Mutating a nanobody against a RelE/StbE family toxin

The target is an addiction module toxin of the RelE/StbE family, from the Patescibacteria group: MQNKYFVYIPKKPRKSVIKIPQPWQKRILDVLTALETNPFLGEKMHADMADRRKIVIWPYRIIYRIKEKEGIIEVLEIDHRQNMPYK

The starting nanobody, numbered sequentially rather than by an antibody scheme, is: QVQLVESGGGLVQAGDSLRLSCAASGRTSSNYAMAWFRQAPGKEREFVAAISWSSGSTYYADSVRGRFTISKDNAKNTVNLRMNSLKSEDTAIYYCAAIEVVFGPIIRRAEEYDYWGQGTQVTVSS

Structure prediction before any mutation:
């Protein structure tokens, strides 16, 4: 029985996180590690993003989804909160 | 951008030892890893060994466990592969690779690595 998920960070959010200064970069990476055993840590998103979850590490946000059948957490976005599409 | 330069390849006889080095330059992140992959003629590229920079954890292909040792030098931003008891089946081009953020078992997967060196030939004559 699997009690640990594999966190997968595609190349785009991977490049985003390496540009983030300390100490936020470390805090973000620590939270991603925690998702391996606590996949539901993030808050469910609403509307057309209901299959996704978010974690805020101000001023940054992580958006991810859980592929339960595969045991995978796919990180979709790591970005500064003020880089929202309408800002 | 990370640049990788391998050195130390060559022609040796079975049973000999050889040391490969890979120097990395450019930006690195806190969850950085470096690895060696190899490719023999007509075969697919295969994982050899990797080291996580943050944890120091090492990973080896079964075919090299006990014979090869990967290590890092933080001051020089280099990784080394000490290859002992070399066999003819170790003949290949050895590639250094780097991934700036890595979690879990993807450290063994070549397609996940962002940066690659040019390769260095290792030839083991029997």

Every structure and every effect on binding here is predicted by computation, not measured.

Trial 1. What does Glu112Asn, in the binder's CDR3 loop, do to the starting sequence?

Result: Predicted binding is weaker. The mutation removes a negative charge, but neither version is placed reliably on the target, so no contact explains the decline. The start remains the parent sequence, the design on which the next mutations are made.

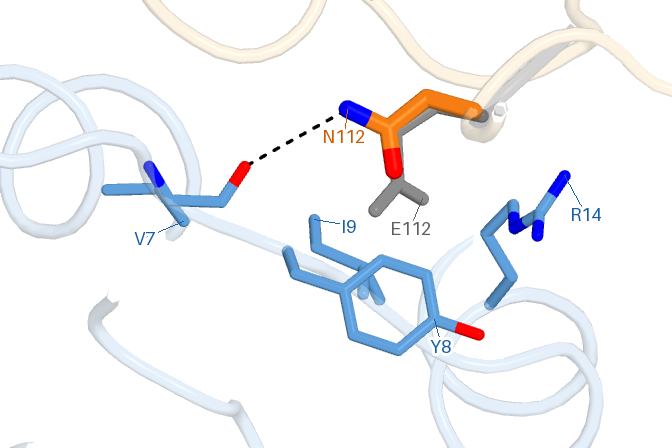
Glu112Asn near target Tyr8 and Arg14, with the old binder laid onto the new pose, the old side chain gray, the new one orange and target residues blue. Each close-up shows one of several predicted models, with close polar atoms joined by dashes; the text follows the consensus of the predictions, so the two can differ.

Trial 2. How does the binder fare with two new CDR3 tyrosines, Phe103Tyr/Asp114Tyr?

Result: It underperforms in silico. One mutation adds a hydroxyl to a ring and the other trades an acid for an aromatic. The binding geometry is still uncertain, and their effects cannot be separated.

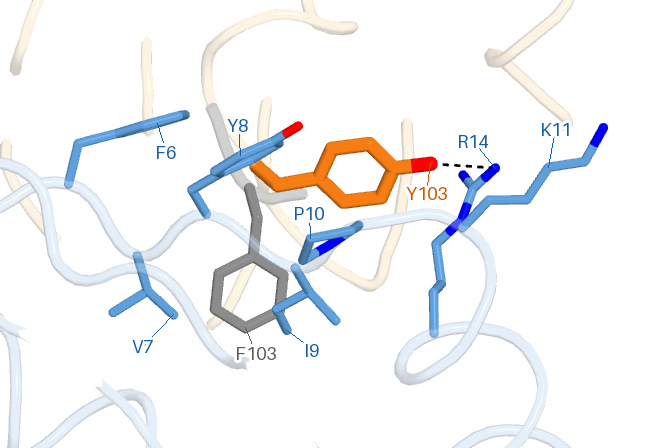
Phe103Tyr near target Phe6, Val7, Tyr8 and Ile9, with the old binder overlaid on the new pose.

Trial 3. What happens when Glu111Gln/Glu112Phe replaces adjacent acids in CDR3?

Result: Computed binding goes down. As in trial 1, the binder gives up Glu112, which hints that this acid matters, though there is no trustworthy complex to show why.

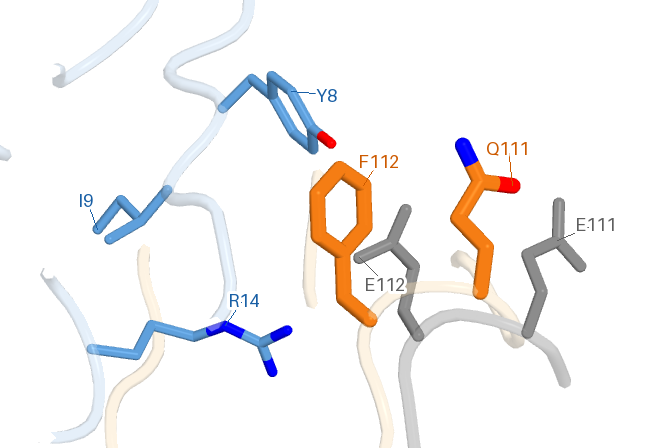
Glu111Gln/Glu112Phe with target Tyr8, Ile9 and Arg14.

Trial 4. What is the effect of Arg27Tyr in CDR1?

Result: It is predicted to be harmless, with no clear benefit. Exchanging a positive side chain for an aromatic one leaves the binder's placement unresolved, and the parent sequence is unchanged.

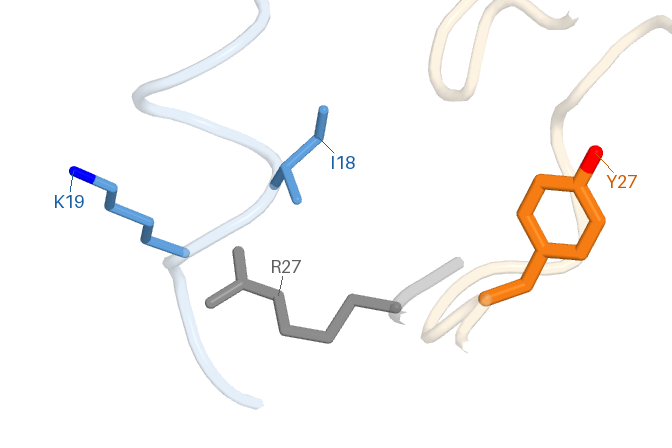
Arg27Tyr with target Ile18 and Lys19.

Trial 5. How does Arg27Lys/Phe103Ile, spanning CDR1 and CDR3, compare with the parent sequence?

Result: Predicted binding is far stronger, and a well-defined complex appears. Binder Ile103 nestles against target Val7, Ile9, Leu32, Thr33 and Glu36, where a strand and the loop after it meet a helix. A branched aliphatic side chain plausibly suits this largely nonpolar patch. Binder Lys27 makes no consistent contact, so Ile103 is the likelier cause, although the trial does not isolate it. Both mutations enter the parent sequence.

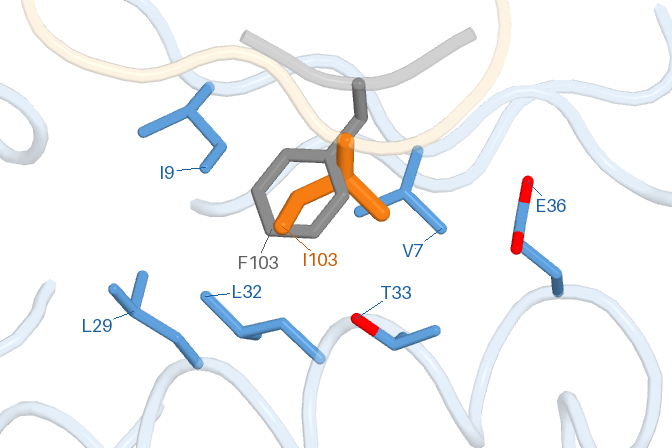
Phe103Ile among target Val7, Ile9, Leu29, Leu32, Thr33 and Glu36.

Trial 6. What follows from Ser29Glu/Asp114Pro, in CDR1 and CDR3 respectively?

Result: The pair is strongly disfavored by the calculation, and the binder no longer docks reliably. In the parent sequence, Asp114 lies against target Arg14 and forms a salt bridge with it, while Ser29 only grazes target Ile18 and Gln25. Proline cannot keep that charge pair and also restricts the backbone. Either could explain the loss, and the new glutamate may contribute.

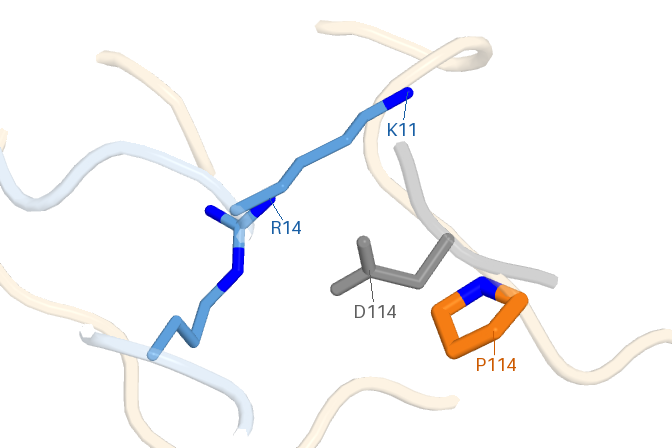
Asp114Pro with target Lys11 and Arg14.

Trial 7. What does Tyr113Pro do in CDR3?

Result: It outperforms the parent sequence in silico and is carried forward. Binder Tyr113 only brushes target Lys11, whereas Pro113 makes a backbone hydrogen bond to it. Elsewhere in the loop, binder Val101 gains packing against target Ile9 and Val17. Proline may hold CDR3 in a shape that presents these groups better.

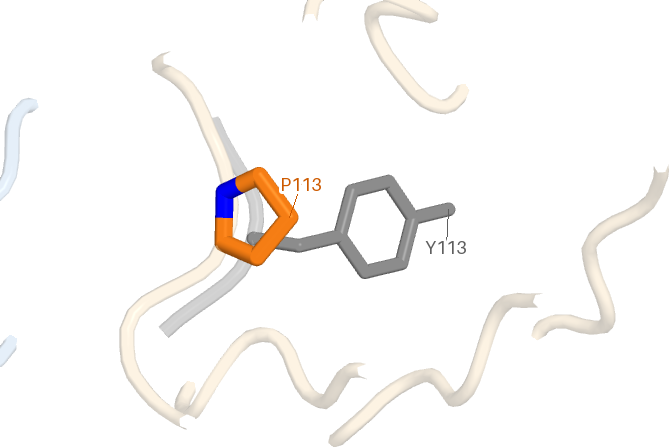
Tyr113Pro, with no target residue near enough to be drawn.

Trial 8. How does the binder respond to Ile99Phe/Gly104Thr in CDR3?

Result: Computed binding goes down sharply, leaving no dependable pose. Beforehand, binder Ile99 rests on target Arg14, and Gly104 skims target Phe6, Val7 and Glu36. Both mutations add bulk, and threonine disfavors some backbone angles open to glycine, so crowding or a distorted loop is a reasonable guess.

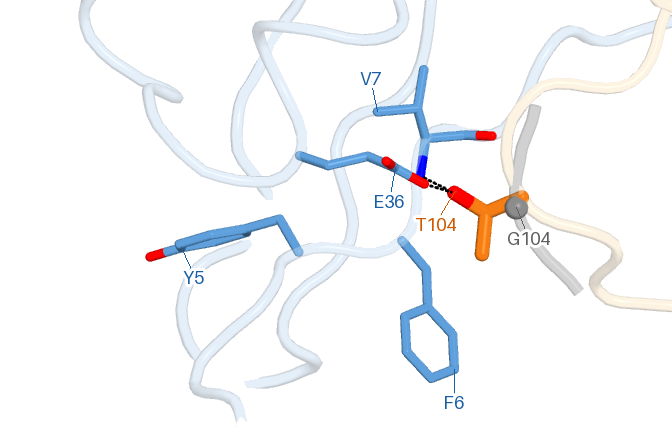
Gly104Thr with target Tyr5, Phe6, Val7 and Glu36.

Trial 9. What comes of Ile103Leu/Pro105Trp in the same loop?

Result: This pair is predicted to be very harmful, and the complex becomes uncertain. In the parent sequence, Ile103 fills the patch around target Val7 and Leu32, and Pro105 sits against target Phe6. Leucine is similarly hydrophobic but branches differently, while tryptophan replaces a small, constraining ring with a large one. Shape therefore seems to matter at one or both sites.

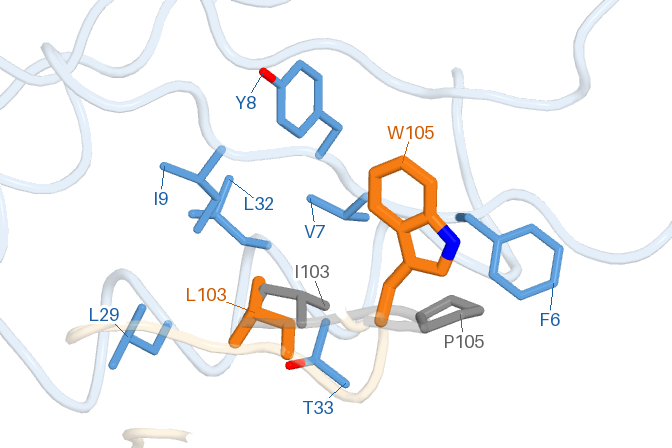
Ile103Leu/Pro105Trp with target residues including Phe6, Val7, Ile9 and Leu32.

Trial 10. Where does the CDR3 pair Gly104Ser/Glu112Leu leave the design?

Result: Predicted binding is much weaker, with no reliable placement. Binder Glu112 normally packs against target Tyr8 and hydrogen bonds to it, and it holds target Arg14 through a salt bridge and a backbone hydrogen bond. Leucine offers neither charge nor a polar side chain. That is a likely cost, but Gly104 is also replaced, as in trial 8, and may share responsibility.

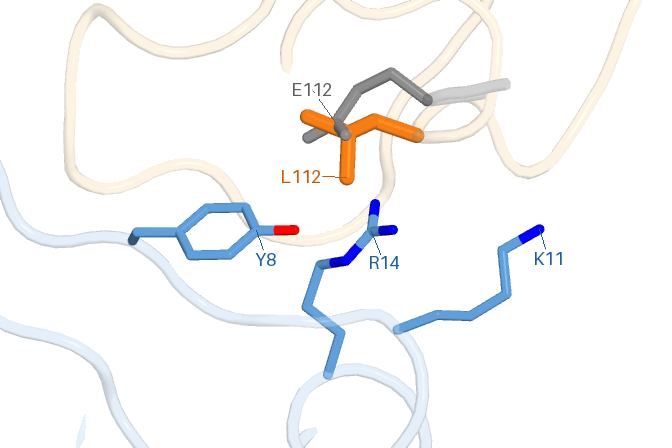
Glu112Leu with target Tyr8, Lys11 and Arg14.

Trial 11. What is the outcome of Asn31Arg/Glu100Leu, in CDR1 and CDR3?

Result: The pair is predicted to be helpful and joins the parent sequence. Binder Arg31 keeps the packing that asparagine makes with target Leu29, and adds a salt bridge to Asp30 and a hydrogen bond to Thr33 on the same helix. Binder Leu100 touches target Ile18 as glutamate does, but is a more natural partner for a nonpolar side chain. Either mutation could supply the gain.

Other contacts shift too. Binder Lys27 gains a hydrogen bond to the backbone of target Ile18, and binder Asp114 picks up packing against target Arg14, while binder Val101 loses its packing with target Val17.

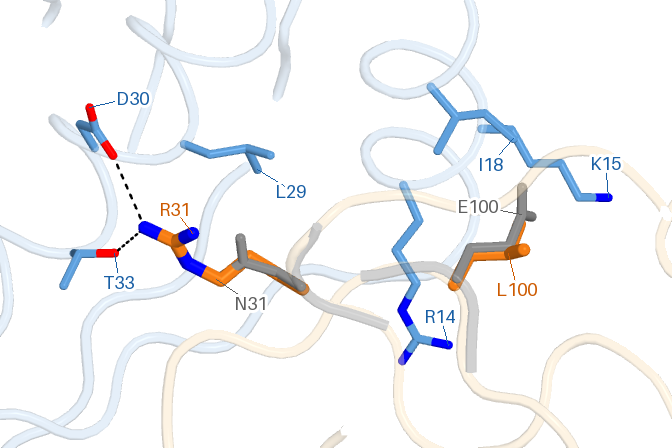
Asn31Arg/Glu100Leu with target residues including Ile18, Leu29, Asp30 and Thr33.

Trial 12. How does Arg31Ser/Ile103Phe, again in CDR1 and CDR3, perform?

Result: It underperforms the parent sequence in silico. Binder Ser31 loses the links to target Asp30 and Thr33 and scarcely reaches target Leu29. Binder Phe103 still meets target Val7, Ile9 and Leu32, and adds Leu29, but gives up Thr33 and Glu36. Both changes plausibly loosen the hold on this helix, consistent with trials 5 and 11.

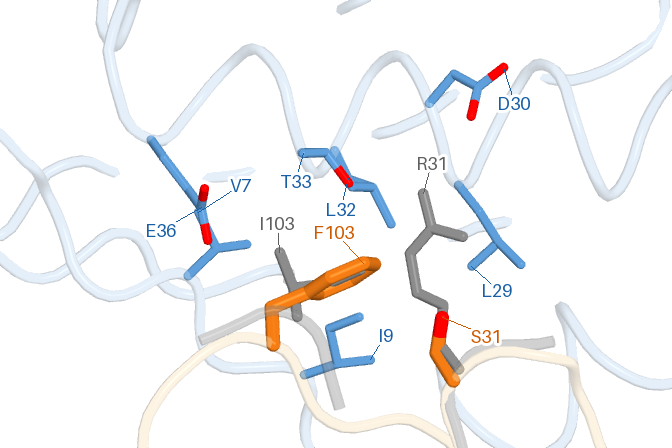
Arg31Ser/Ile103Phe with target residues including Val7, Leu29, Asp30, Thr33 and Glu36.

Trial 13. What happens with Val101Leu/Glu112Tyr in CDR3?

Result: Computed binding goes down a long way. Binder Leu101 keeps valine's contacts with target Ile9 and Arg14 and also reaches Val17 and Leu29. Binder Tyr112 retains packing with target Tyr8 and the backbone bond to Arg14, but loses the hydrogen bond to Tyr8 and the salt bridge. The extra packing apparently cannot repay those polar losses, or leucine itself fits poorly.

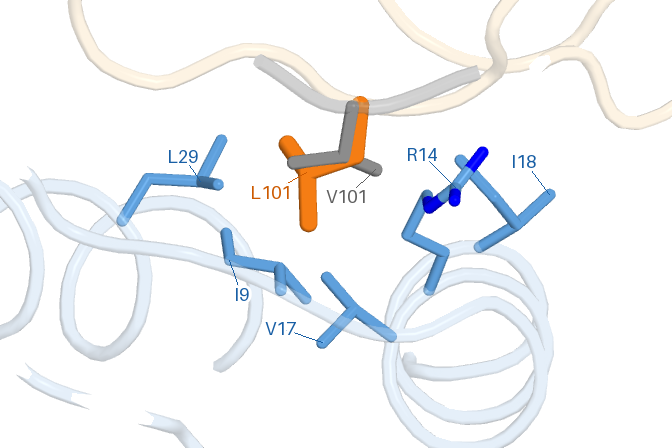
Val101Leu with target Ile9, Arg14, Val17, Ile18 and Leu29.

Trial 14. What does Ser29Leu do in the binder's CDR1?

Result: It is heavily disfavored by the calculation. The serine lies at the fringe of target Ile18 and Gln25, whereas the leucine finds no lasting contact and the binder adopts a different pose. Such light contacts do not explain so large a drop. Serine may instead support the conformation of CDR1, which would also fit trial 6.

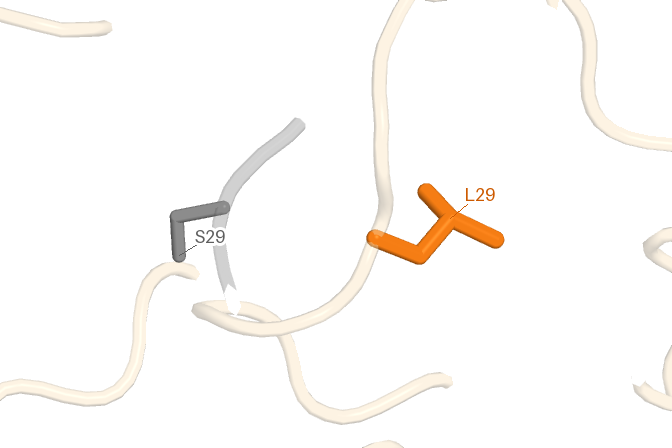
Ser29Leu, with the old binder overlaid on the new pose and no target residue close enough to draw.

Trial 15. How do two CDR3 aromatics, Glu111Tyr/Glu112Trp, affect the design?

Result: Predicted binding is far weaker. Binder Tyr111 exchanges a backbone hydrogen bond to target Lys11 for packing against Phe6 and Tyr8 and hydrogen bonds to the backbone of Val7 and Ile9. Binder Trp112 keeps only the backbone bond to target Arg14, losing the salt bridge and the Tyr8 contacts. Binder Val101 shifts from target Ile9 to Val17, and binder Ile107 comes away from target Tyr8. New contacts again seem unable to make up for those lost around Glu112.

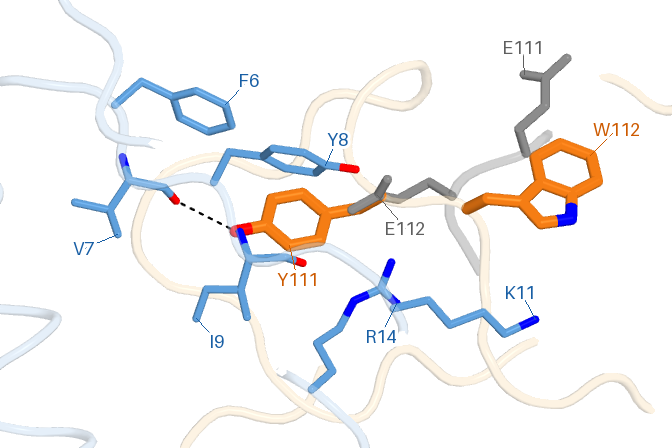
Glu111Tyr/Glu112Trp with target Phe6, Val7, Tyr8, Ile9, Lys11 and Arg14.

Trial 16. What is the effect of Arg31Ile/Val101Ser, in CDR1 and CDR3?

Result: It underperforms by a wide margin in silico, and its position on the target is unclear. Isoleucine cannot reproduce the polar bonds from binder Arg31 to target Asp30 and Thr33. Serine offers less nonpolar surface than binder Val101 does to target Ile9 and Arg14. Both loops may therefore lose support.

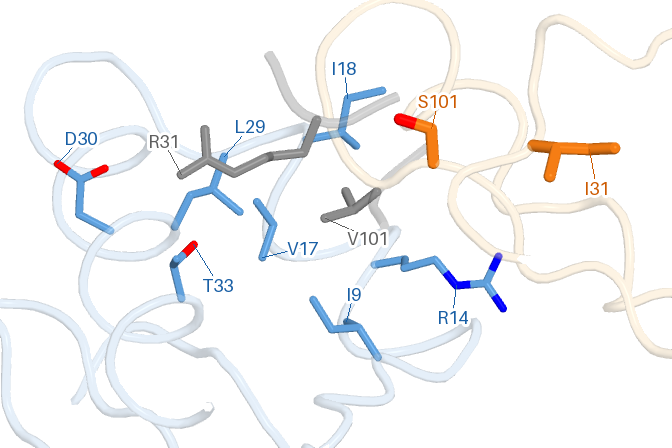
Arg31Ile/Val101Ser with target residues including Ile9, Arg14, Asp30 and Thr33.

Trial 17. What does Ser30Val/Asp114Asn, in the same two loops, bring?

Result: Computed binding goes down steeply, with no convincing complex. Binder Ser30 has only a glancing contact with target Leu29, while binder Asp114 pairs with target Arg14. Asparagine keeps roughly aspartate's shape without its charge, which points to the salt bridge, as in trial 6. Both trials also change a CDR1 serine, however, so this remains an inference.

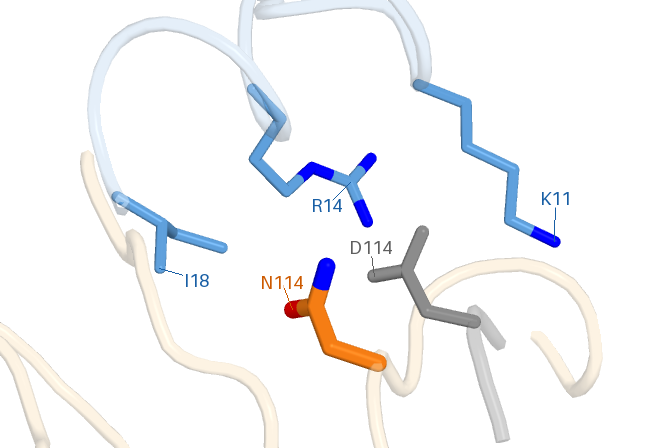
Asp114Asn with target Lys11, Arg14 and Ile18.

Trial 18. How does Lys27Val/Glu112Asp, in CDR1 and CDR3, compare with the parent sequence?

Result: It is predicted to be harmful. Binder Val27 loses lysine's packing and hydrogen bond with target Ile18. Binder Asp112 preserves the hydrogen bonds and salt bridge but no longer packs against target Tyr8, and binder Asp114 loses packing with target Arg14. The decline is milder than in trials 10, 13 and 15, suggesting that an acid at position 112 is valuable, although the accompanying mutations differ.

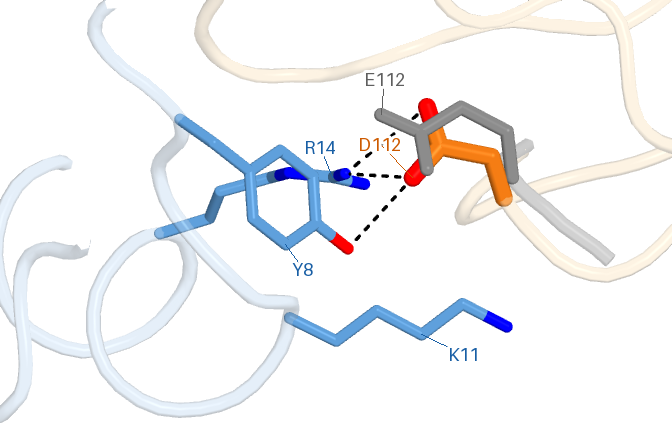
Glu112Asp with target Tyr8, Lys11 and Arg14.

The best design comes from trial 11 and carries Arg27Lys/Asn31Arg/Glu100Leu/Phe103Ile/Tyr113Pro. It has a confidently modelled interface and far stronger predicted binding than the start. Its sequence is: QVQLVESGGGLVQAGDSLRLSCAASGKTSSRYAMAWFRQAPGKEREFVAAISWSSGSTYYADSVRGRFTISKDNAKNTVNLRMNSLKSEDTAIYYCAAILVVIGPIIRRAEEPDYWGQGTQVTVSS

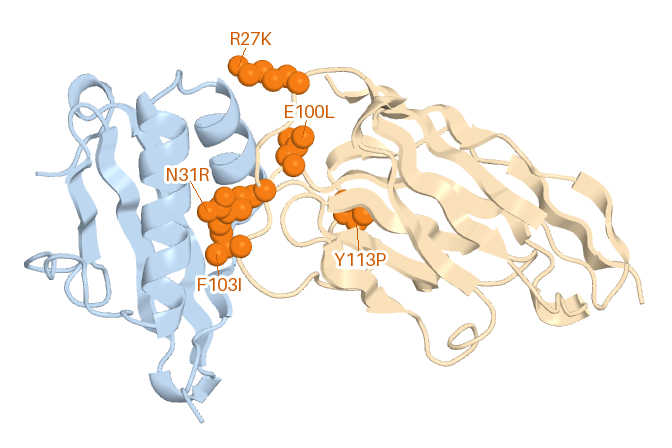
The whole final complex, with the target pale blue, the binder pale orange and side chains that differ from the start as orange spheres.

Against this target, the predictions favor a CDR3 that combines fitted nonpolar side chains with well-placed acids. Binder Ile103 occupies the patch around target Val7, Ile9 and Leu32. Binder Leu100 covers target Ile18, Val101 meets target Ile9 and Arg14, and Pro105 and Ile107 lie along the target's aromatic strand. Binder Glu112 and Asp114 both pair with target Arg14, with Glu112 also engaging Tyr8, while binder Glu111 and Pro113 make backbone hydrogen bonds to target Lys11. Of the retained mutations, only Tyr113Pro is tested alone.

In CDR1, the calculation favors long, basic side chains: Arg31 to reach target Asp30 and Thr33, and Lys27 to reach the backbone of target Ile18. It disfavors enlarging binder Ser29, along with combinations that remove the charge at 112 or 114, replace Gly104 or reshape Ile103. Added bulk is best avoided when it comes at the expense of the predicted polar bonds to target Tyr8 and Arg14.